# Mutating a minibinder against a pentacotripeptide-repeat region

Covering a nonpolar surface shields it from water, but covering a charged group costs hydration that a partner must repay. A largely helical site in the pentacotripeptide-repeat region of a PRORP domain-containing protein from seed plants posed both problems, with aromatic and aliphatic side chains lying near acidic and basic ones. All structures and binding effects described here came from prediction rather than measurement.

Target sequence: MEFYTTLVQGAMIGYTPDGMEIAQDTLQKMTARGWFLNPRIGSELLTAASGETFGGFTTANYIWDTLQSRGIVPMSSAVEAYYKGLKERDIPENDPRLSQVTRVVNNLQRRFASGRPM

Starting binder, 92 residues: SSFRDLEKMSDEEAEKKFDSLKEDMGDKSYLYDLIKEGNEEKLKEAAEEAAKEGLTPKDVYYIVEALILGKKLGLISQRIVFAVLRIINKHI

Backbone model:
Amino acid sequence: MEFYTTLVQGAMIGYTPDGMEIAQDTLQKMTARGWFLNPRIGSELLTAASGETFGGFTTANYIWDTLQSRGIVPMSSAVEAYYKGLKERDIPENDPRLSQVTRVVNNLQRRFASGRPM
Amino acid sequence: SSFRDLEKMSDEEAEKKFDSLKEDMGDKSYLYDLIKEGNEEKLKEAAEEAAKEGLTPKDVYYIVEALILGKKLGLISQRIVFAVLRIINKHI
């Protein structure tokens, strides 16, 4: 577990195409071997990958899809970073991924707001 | 993460942090030496052998730190950083 997350984080430094490819390959190997991202590590990796401005956003999308398929809820700050990154890519408003992420953002904002006054 | 903090360091801070890694790398300090010398071909060969013998999570952490700082300090190319990361990926 620690090997994979360390390598993914190191490879993403600078957001180069080659670095993001290494990060993607490492994440795919992680998943294939049954190693799960917990909400904390998943949130850190999602936030880091969401900083990519020029690439295809494939690593961020992969992390997101992996978390969703396993029922893992990332921290709200990571979801917001991912949402912002998606919106910067000029995606149609009716895009299924954008709609899904928007629903998650709205649900987390509702839960966070209702929990704070308590 | 701590790796993003390394990129934000001044050159002076990065040099001091890099200098400290030799001790941290212990029995893998020969990799540190090759990074410091900029000996990219020997670094690649040595990294392959180290990965084949087995790397602990601590080894991987400090190798990645040394690669990031070595590149930042101009001692090695981005190309060799990726080559070593790919070697580690292949064996974990």
């Amino acid at each position: 577990m620690e090997f994979y997350t360390t390598l993914v984080q190191g490879a993403m430094i600078g957001y180069t195409p080659d670095g993001m490819e290494i990060a993607q390959d490492t994440l795919q190997k992680m998943t294939a071997r049954g190693w799960f991202l917990n909400p904390r590590i998943g949130s850190e990796l999602l936030t880091a990958a969401s900083g990519e401005t020029f690439g295809g956003f494939t690593t961020a999308n992969y992390i997101w899809d992996t978390l969703q398929s396993r029922g893992i809820v990332p921290m709200s700050s990571a979801v917001e970073a991912y949402y912002k990154g998606l919106k910067e890519r000029d995606i149609p408003e009716n895009d299924p991924r954008l709609s899904q992420v928007t629903r998650v953002v709205n649900n987390l904002q509702r839960r966070f707001a209702s929990g704070r006054p308590m | 993460s701590s790796f993003r903090d390394l990129e934000k360091m001044s050159d002076e801070e990065a040099e001091k942090k890099f200098d400290s890694l030799k001790e941290d790398m212990g029995d893998k300090s020969y990799l540190y030496d090759l990074i410091k010398e900029g000996n990219e071909e020997k670094l690649k060969e040595a990294a392959e052998e180290a990965a084949k013998e087995g790397l602990t999570p601590k080894d991987v952490y400090y190798i990645v730190e040394a690669l990031i700082l070595g590149k930042k300090l101009g001692l090695i190319s981005q190309r060799i950083v990726f080559a070593v990361l790919r070697i580690i990926n292949k064996h974990i």

Each mutant was made from, and compared with, the best design so far, called the reference. Mutations always refer to the binder, and target residues are labelled as such.

## 1. R4E/E37S

For R4E/E37S, tighter binding was computed. Position 4, in helix 1, only grazed target I13 and A48 with either side chain, and position 37, in helix 3, made no lasting contact. Binder S1 newly touched target Q9, but the contacts offered little explanation, and neither mutation could be credited alone. This mutant became the reference.

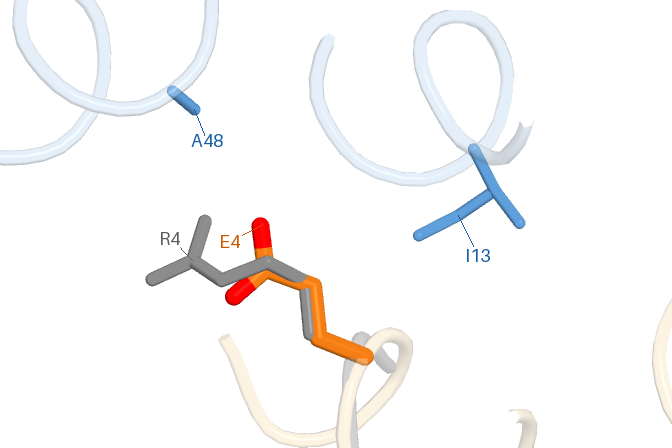
R4E near target I13 and A48, with the old side chain gray, the new one orange and target residues blue. In every panel, a dashed line is a polar contact in that particular model; the text follows the consensus of the predictions, so the two can differ.

## 2. R86Y

The predicted effect of R86Y, judged against the reference, was a large reduction in binding. In helix 6, R86 had formed salt bridges with target D18 and E21 while lying against target I22. Tyrosine lost the charge pairing and hardly reached I22, and the combined loss probably explained the result.

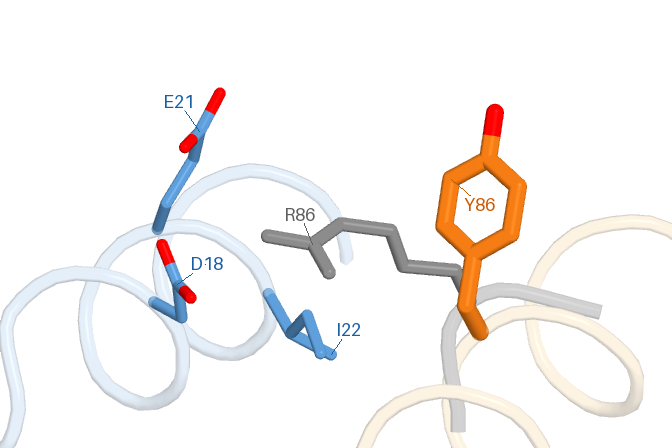
R86Y with target D18, E21 and I22.

## 3. F3H/E7D

The modelled effect of F3H/E7D on binding was negative. In helix 1, binder F3 had covered target T6, Q9, G10 and I13, whereas the smaller, more polar histidine retained only I13. Position 7 touched I13 with either acid, and binder I68 now did too. Lost ring coverage was the likelier cause, although it was not isolated.

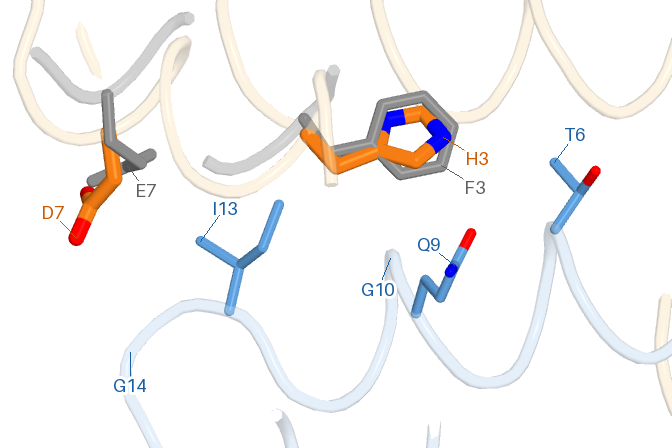
F3H/E7D with target T6, Q9, G10, I13 and G14.

## 4. R86H

In predicted binding, the R86H mutant was severely impaired. Histidine, shorter than arginine and mostly uncharged at neutral pH, formed no salt bridge with target D18 or E21 and merely brushed target I22. Binder S1 also left target Q9. Like tyrosine, it apparently replaced neither arginine's charge nor its nonpolar contact.

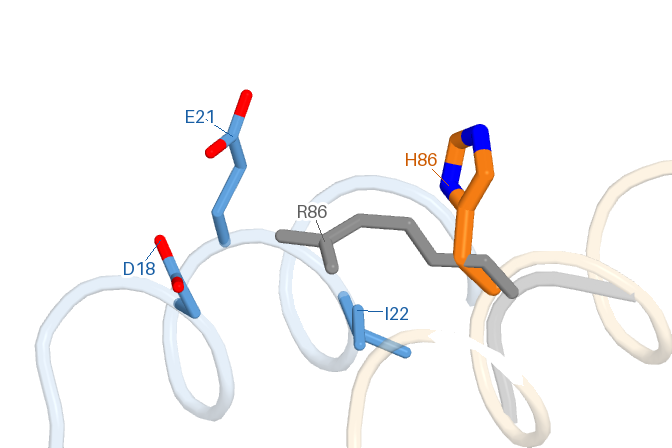
R86H with target D18, E21 and I22.

## 5. F82D

The F82D mutant's affinity was estimated to be higher than that of the reference. In helix 6, F82 had rested on target T16, D18, G19 and I22. Aspartate kept contact with D18 and hydrogen-bonded to T16, which binder Q78 now also touched. These gains at the polar target loop seemed to outweigh the like charge placed beside D18. F82D was carried forward.

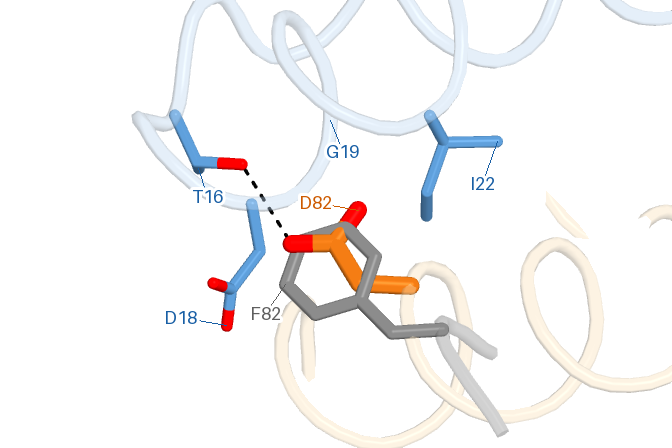
F82D with target T16, D18, G19 and I22.

## 6. E7Q/V64A

Carrying E7Q/V64A, the binder was essentially unchanged in predicted binding. Glutamine preserved the contact with target I13, suggesting that it needed no charge. In helix 5, V64 had only skimmed target T6 and G10, so alanine had little to lose. Binder L85 lost contact with target I22, and the reference stood.

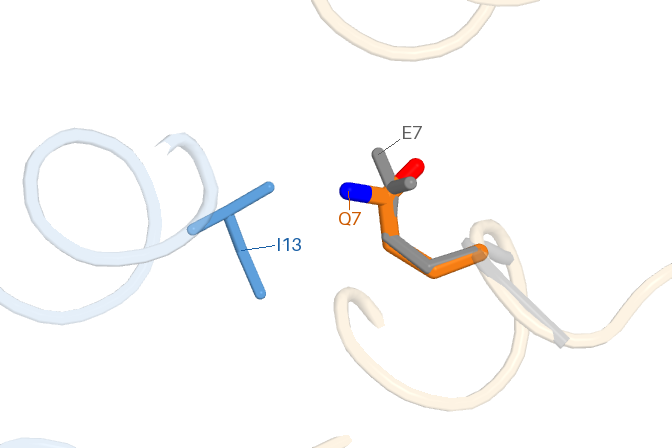
E7Q with target I13.

## 7. E7D/I92M

For E7D/I92M, little change in binding was computed. Aspartate still reached target I13. At the binder's C terminus, methionine kept isoleucine's contacts with target F3 and Y4 and the backbone hydrogen bond to target R33. Its longer chain also reached target L7, without a net gain for the pair.

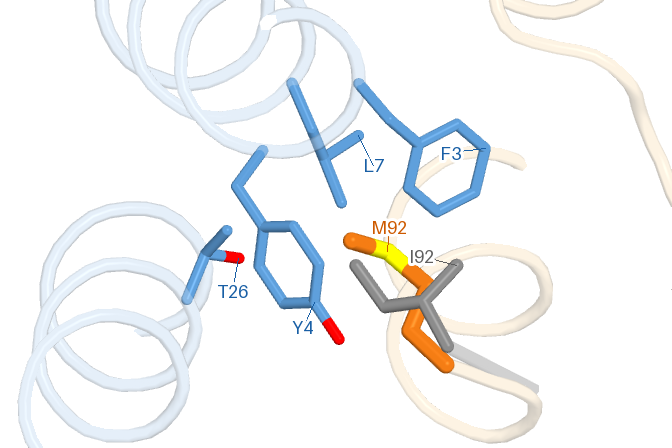
I92M with target F3, Y4, L7 and T26.

## 8. T56V/N89K

The predicted effect of T56V/N89K, relative to the reference, was neutral. Loop position 56 stayed at the fringe of target F3. In helix 6, lysine gave up asparagine's side-chain hydrogen bonds to target T26 and K29 but kept the backbone bond to K29. It gained a salt bridge with target D25 and lay along target L7 and I22, while binder L85 left I22. The exchanges may have cancelled.

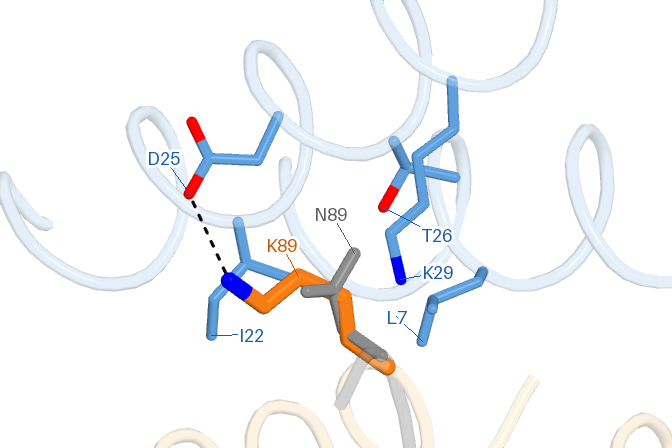
N89K with target L7, I22, D25, T26 and K29.

## 9. L85G

The modelled effect of L85G on binding was neutral. Leucine, in helix 6, had nestled against target L7, A11 and I22, and glycine kept only marginal contact with L7 and I22. Removing such a side chain is usually costly. New contacts may have compensated: binder V60 with target T6, binder I68 with target I13, and a backbone hydrogen bond between binder I92 and target Y4.

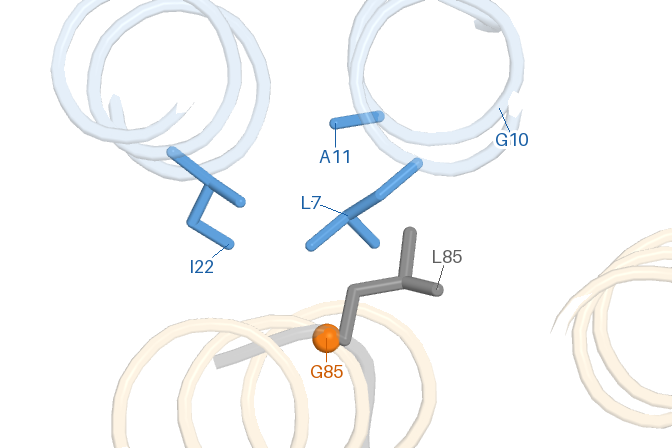
L85G with target L7, G10, A11 and I22.

## 10. I92N

In predicted binding, the I92N mutant was about unchanged. Asparagine still touched target F3 and kept the backbone bond to target R33, but traded nonpolar contact with target Y4 for a backbone hydrogen bond. Binder I68 and I88 gained contacts with target I13 and F3, respectively. The terminus apparently tolerated a polar side chain.

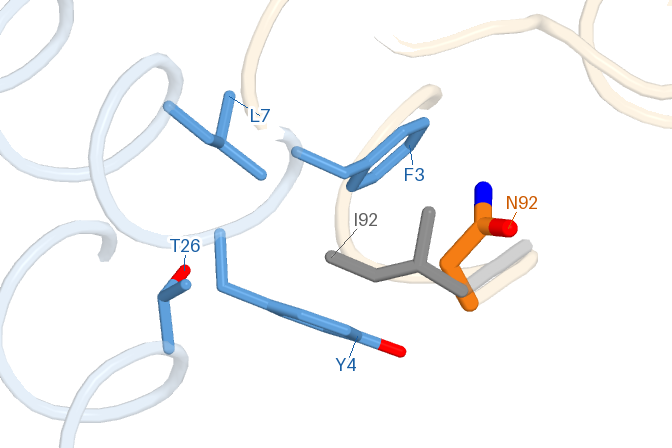
I92N with target F3, Y4, L7 and T26.

## 11. P57V/R86V

The P57V/R86V mutant's affinity was estimated to be close to that of the reference. V57, in helix 5, kept proline's contact with target F3 and added target E2. V86 lost the salt bridges but, unlike tyrosine or histidine, stayed against target I22. Binder L55 and I88 also met target F3, and binder I68 met target I13. These nonpolar contacts may have offset the loss, and the reference now contained D82, which could also have mattered. The salt bridges were thus dispensable in this combination.

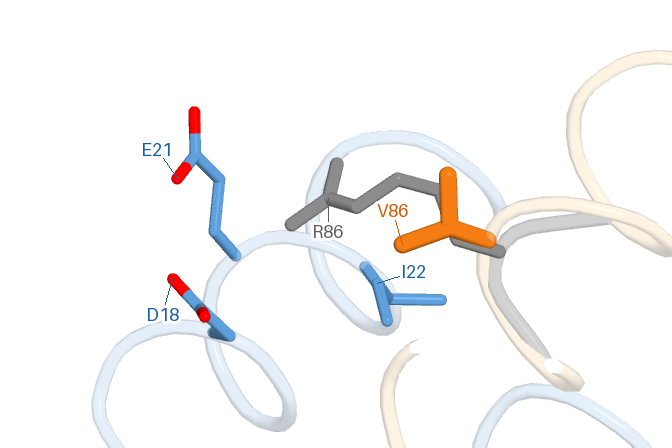
R86V with target D18, E21 and I22.

## 12. V64L/I92V

Carrying V64L/I92V, the binder was impaired in predicted binding. Leucine pressed against target T6 and G10, which V64 had scarcely reached. V92 preserved the contacts with target F3, Y4 and R33, and binder I88 gained target F3. Crowding at position 64 was conceivable, but the contacts did not explain the decline.

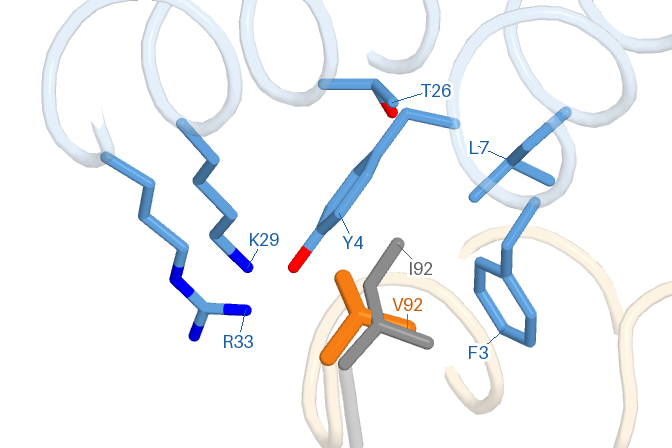
I92V with target F3, Y4, L7, T26, K29 and R33.

## 13. E4R/I68K

For E4R/I68K, much weaker binding was computed. The restored R4 only grazed target T47 and A48. In helix 5, I68 had lightly touched target I13, whereas lysine lay against target G10 and I13 and hydrogen-bonded to their backbone. Those bonds may not have repaid the dehydration of its charge, though the reversal at position 4 could also have contributed.

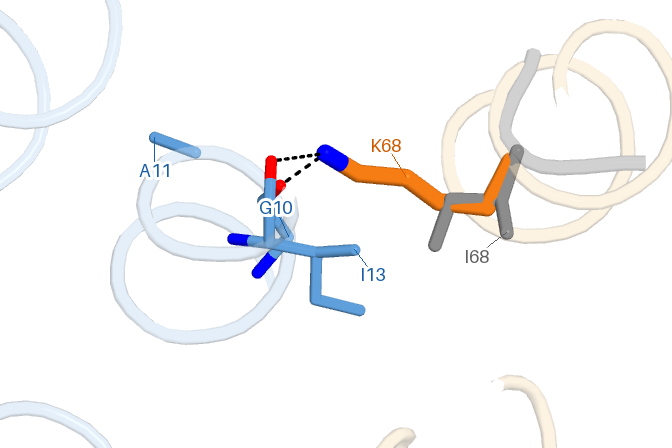
I68K with target G10, A11 and I13.

## 14. S1T

The predicted effect of S1T, judged against the reference, was negligible. Threonine, with its extra methyl group, made fuller contact with target Q9, and binder I68 settled against target I13. A small addition at a presumably mobile chain end seemed to count for little.

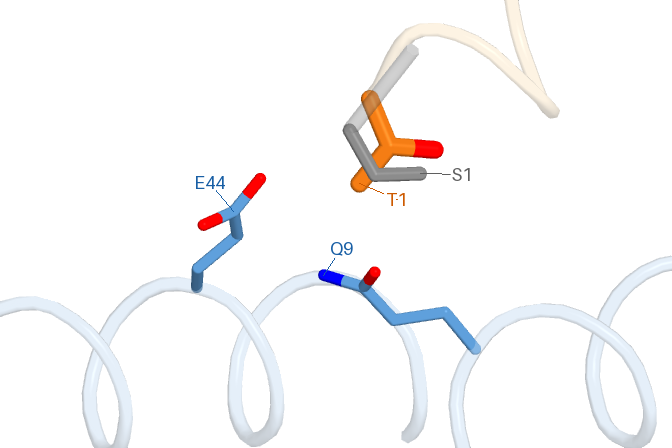
S1T with target Q9 and E44.

## 15. R86T/N89D

The modelled effect of R86T/N89D on binding was strongly negative. The mutant could not be placed reliably on the target, so its contacts were unknown. The reference had used R86 to pair with target D18 and E21, and N89 to hydrogen-bond with target T26 and K29. Removing a positive charge and adding a negative one near these acids and target D25 plausibly caused repulsion.

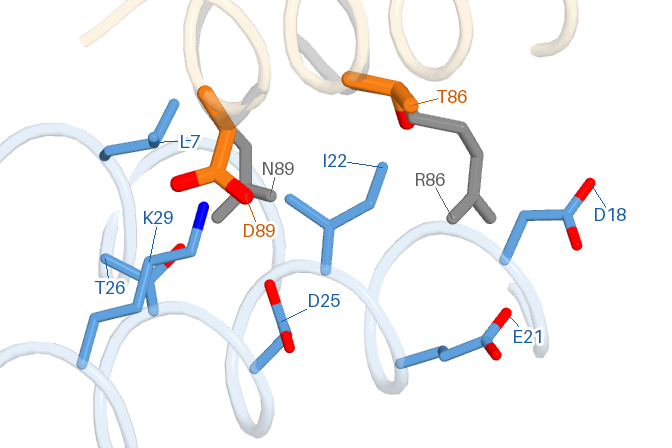
R86T/N89D laid onto the earlier design's pose, with target L7, D18, E21, I22, D25, T26 and K29.

## 16. V60I

In predicted binding, the V60I mutant was effectively unchanged. Both branched side chains, in helix 5, rested against target F3, and the extra carbon found no new partner.

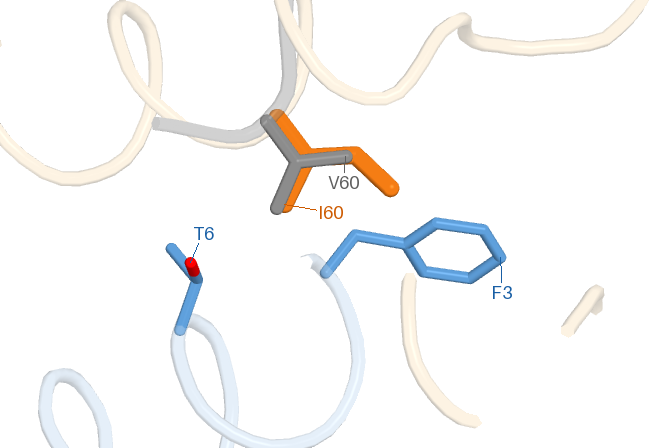
V60I with target F3 and T6.

## 17. F3N/I88L

The F3N/I88L mutant's affinity was estimated to be lower than that of the reference. Asparagine kept target Q9 but abandoned target T6, G10 and I13. Position 88, in helix 6, touched target L7 as before. Binder V64 and I68 gained contacts with target T6 and I13, respectively, yet, as in mutant 3, losing the phenyl ring seemed the likelier cause of the decline.

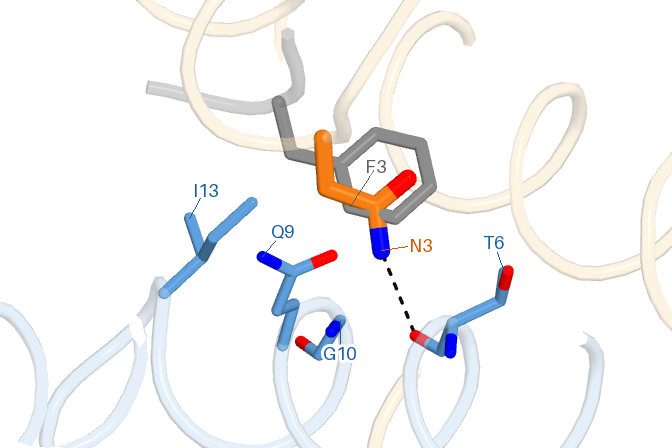
F3N with target T6, Q9, G10 and I13.

## 18. K44F

Carrying K44F, the binder was improved in predicted binding. Position 44, in helix 4, made no lasting target contact with either side chain. Elsewhere, binder L55, V60 and I68 gained contacts with target F3, T6 and I13, respectively. The effect was presumably indirect, but similar contacts had appeared in neutral mutants and did not explain it. This mutant became the reference.

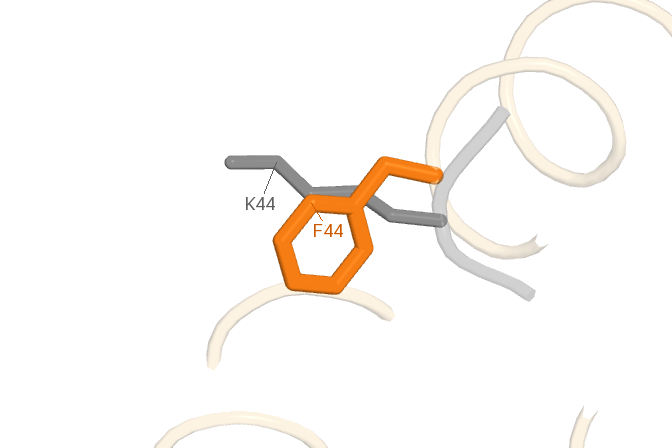
K44F, with no target residue close enough to be drawn.

## 19. P57S/I92Q

For P57S/I92Q, binding was computed to be about the same. Serine kept contact with target F3, hydrogen-bonded to its backbone and reached target E2. Glutamine also kept target F3, lost target Y4 and gained a backbone bond to target R33. Binder L55 left target F3, and binder N89 lost a hydrogen bond to target D25. Gains and losses appeared to balance, and the reference stood.

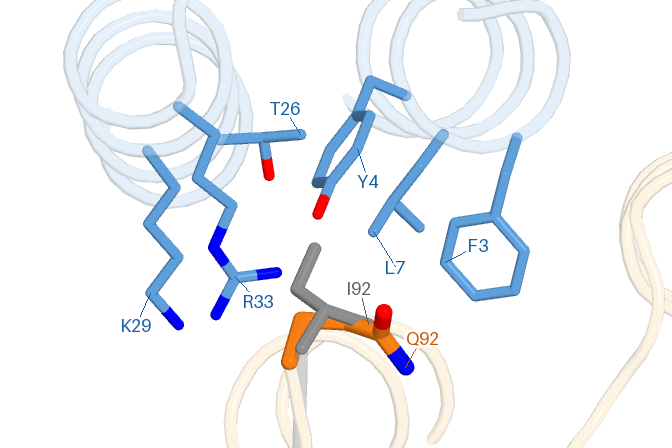
I92Q with target F3, Y4, L7, T26, K29 and R33.

## What the target favored

The best design was mutant 18, carrying R4E/E37S/K44F/F82D. It had a confidently modelled interface and was predicted to bind far better than the starting binder.

Final sequence: SSFEDLEKMSDEEAEKKFDSLKEDMGDKSYLYDLIKSGNEEKLFEAAEEAAKEGLTPKDVYYIVEALILGKKLGLISQRIVDAVLRIINKHI

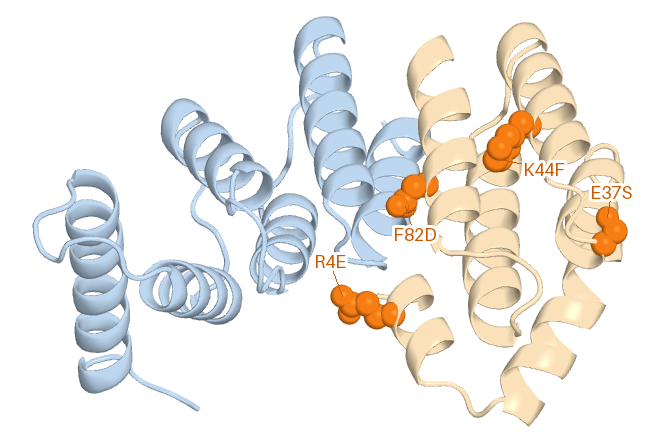
The final complex, with the target pale blue, the binder pale orange and side chains that differ from the start shown as orange spheres.

The predictions favored phenylalanine at binder position 3, spanning target T6, Q9, G10 and I13, and aspartate at 82, hydrogen-bonding to target T16. At 86 they favored arginine, which joined salt bridges to target D18 and E21 with contact to target I22, although valine was tolerated alongside P57V. Position 89 accommodated asparagine or lysine, both hydrogen-bond donors, near target D25, T26 and K29. Binder L55, P57, V60, I88 and I92 surrounded target F3 with nonpolar groups, but positions 57 and 92 also accepted polar residues, and nearby 85 even accepted glycine. Away from the main contacts, the predictions favored F44 and the E4/S37 pair for reasons that remained unclear.

The predictions argued most clearly against tyrosine or histidine at 86. With less certainty, because each came in a double mutant, they also disfavored smaller polar residues at 3, extra bulk at 64, lysine at 68, and a more negative helix 6 at positions 86 and 89, facing the target's acids.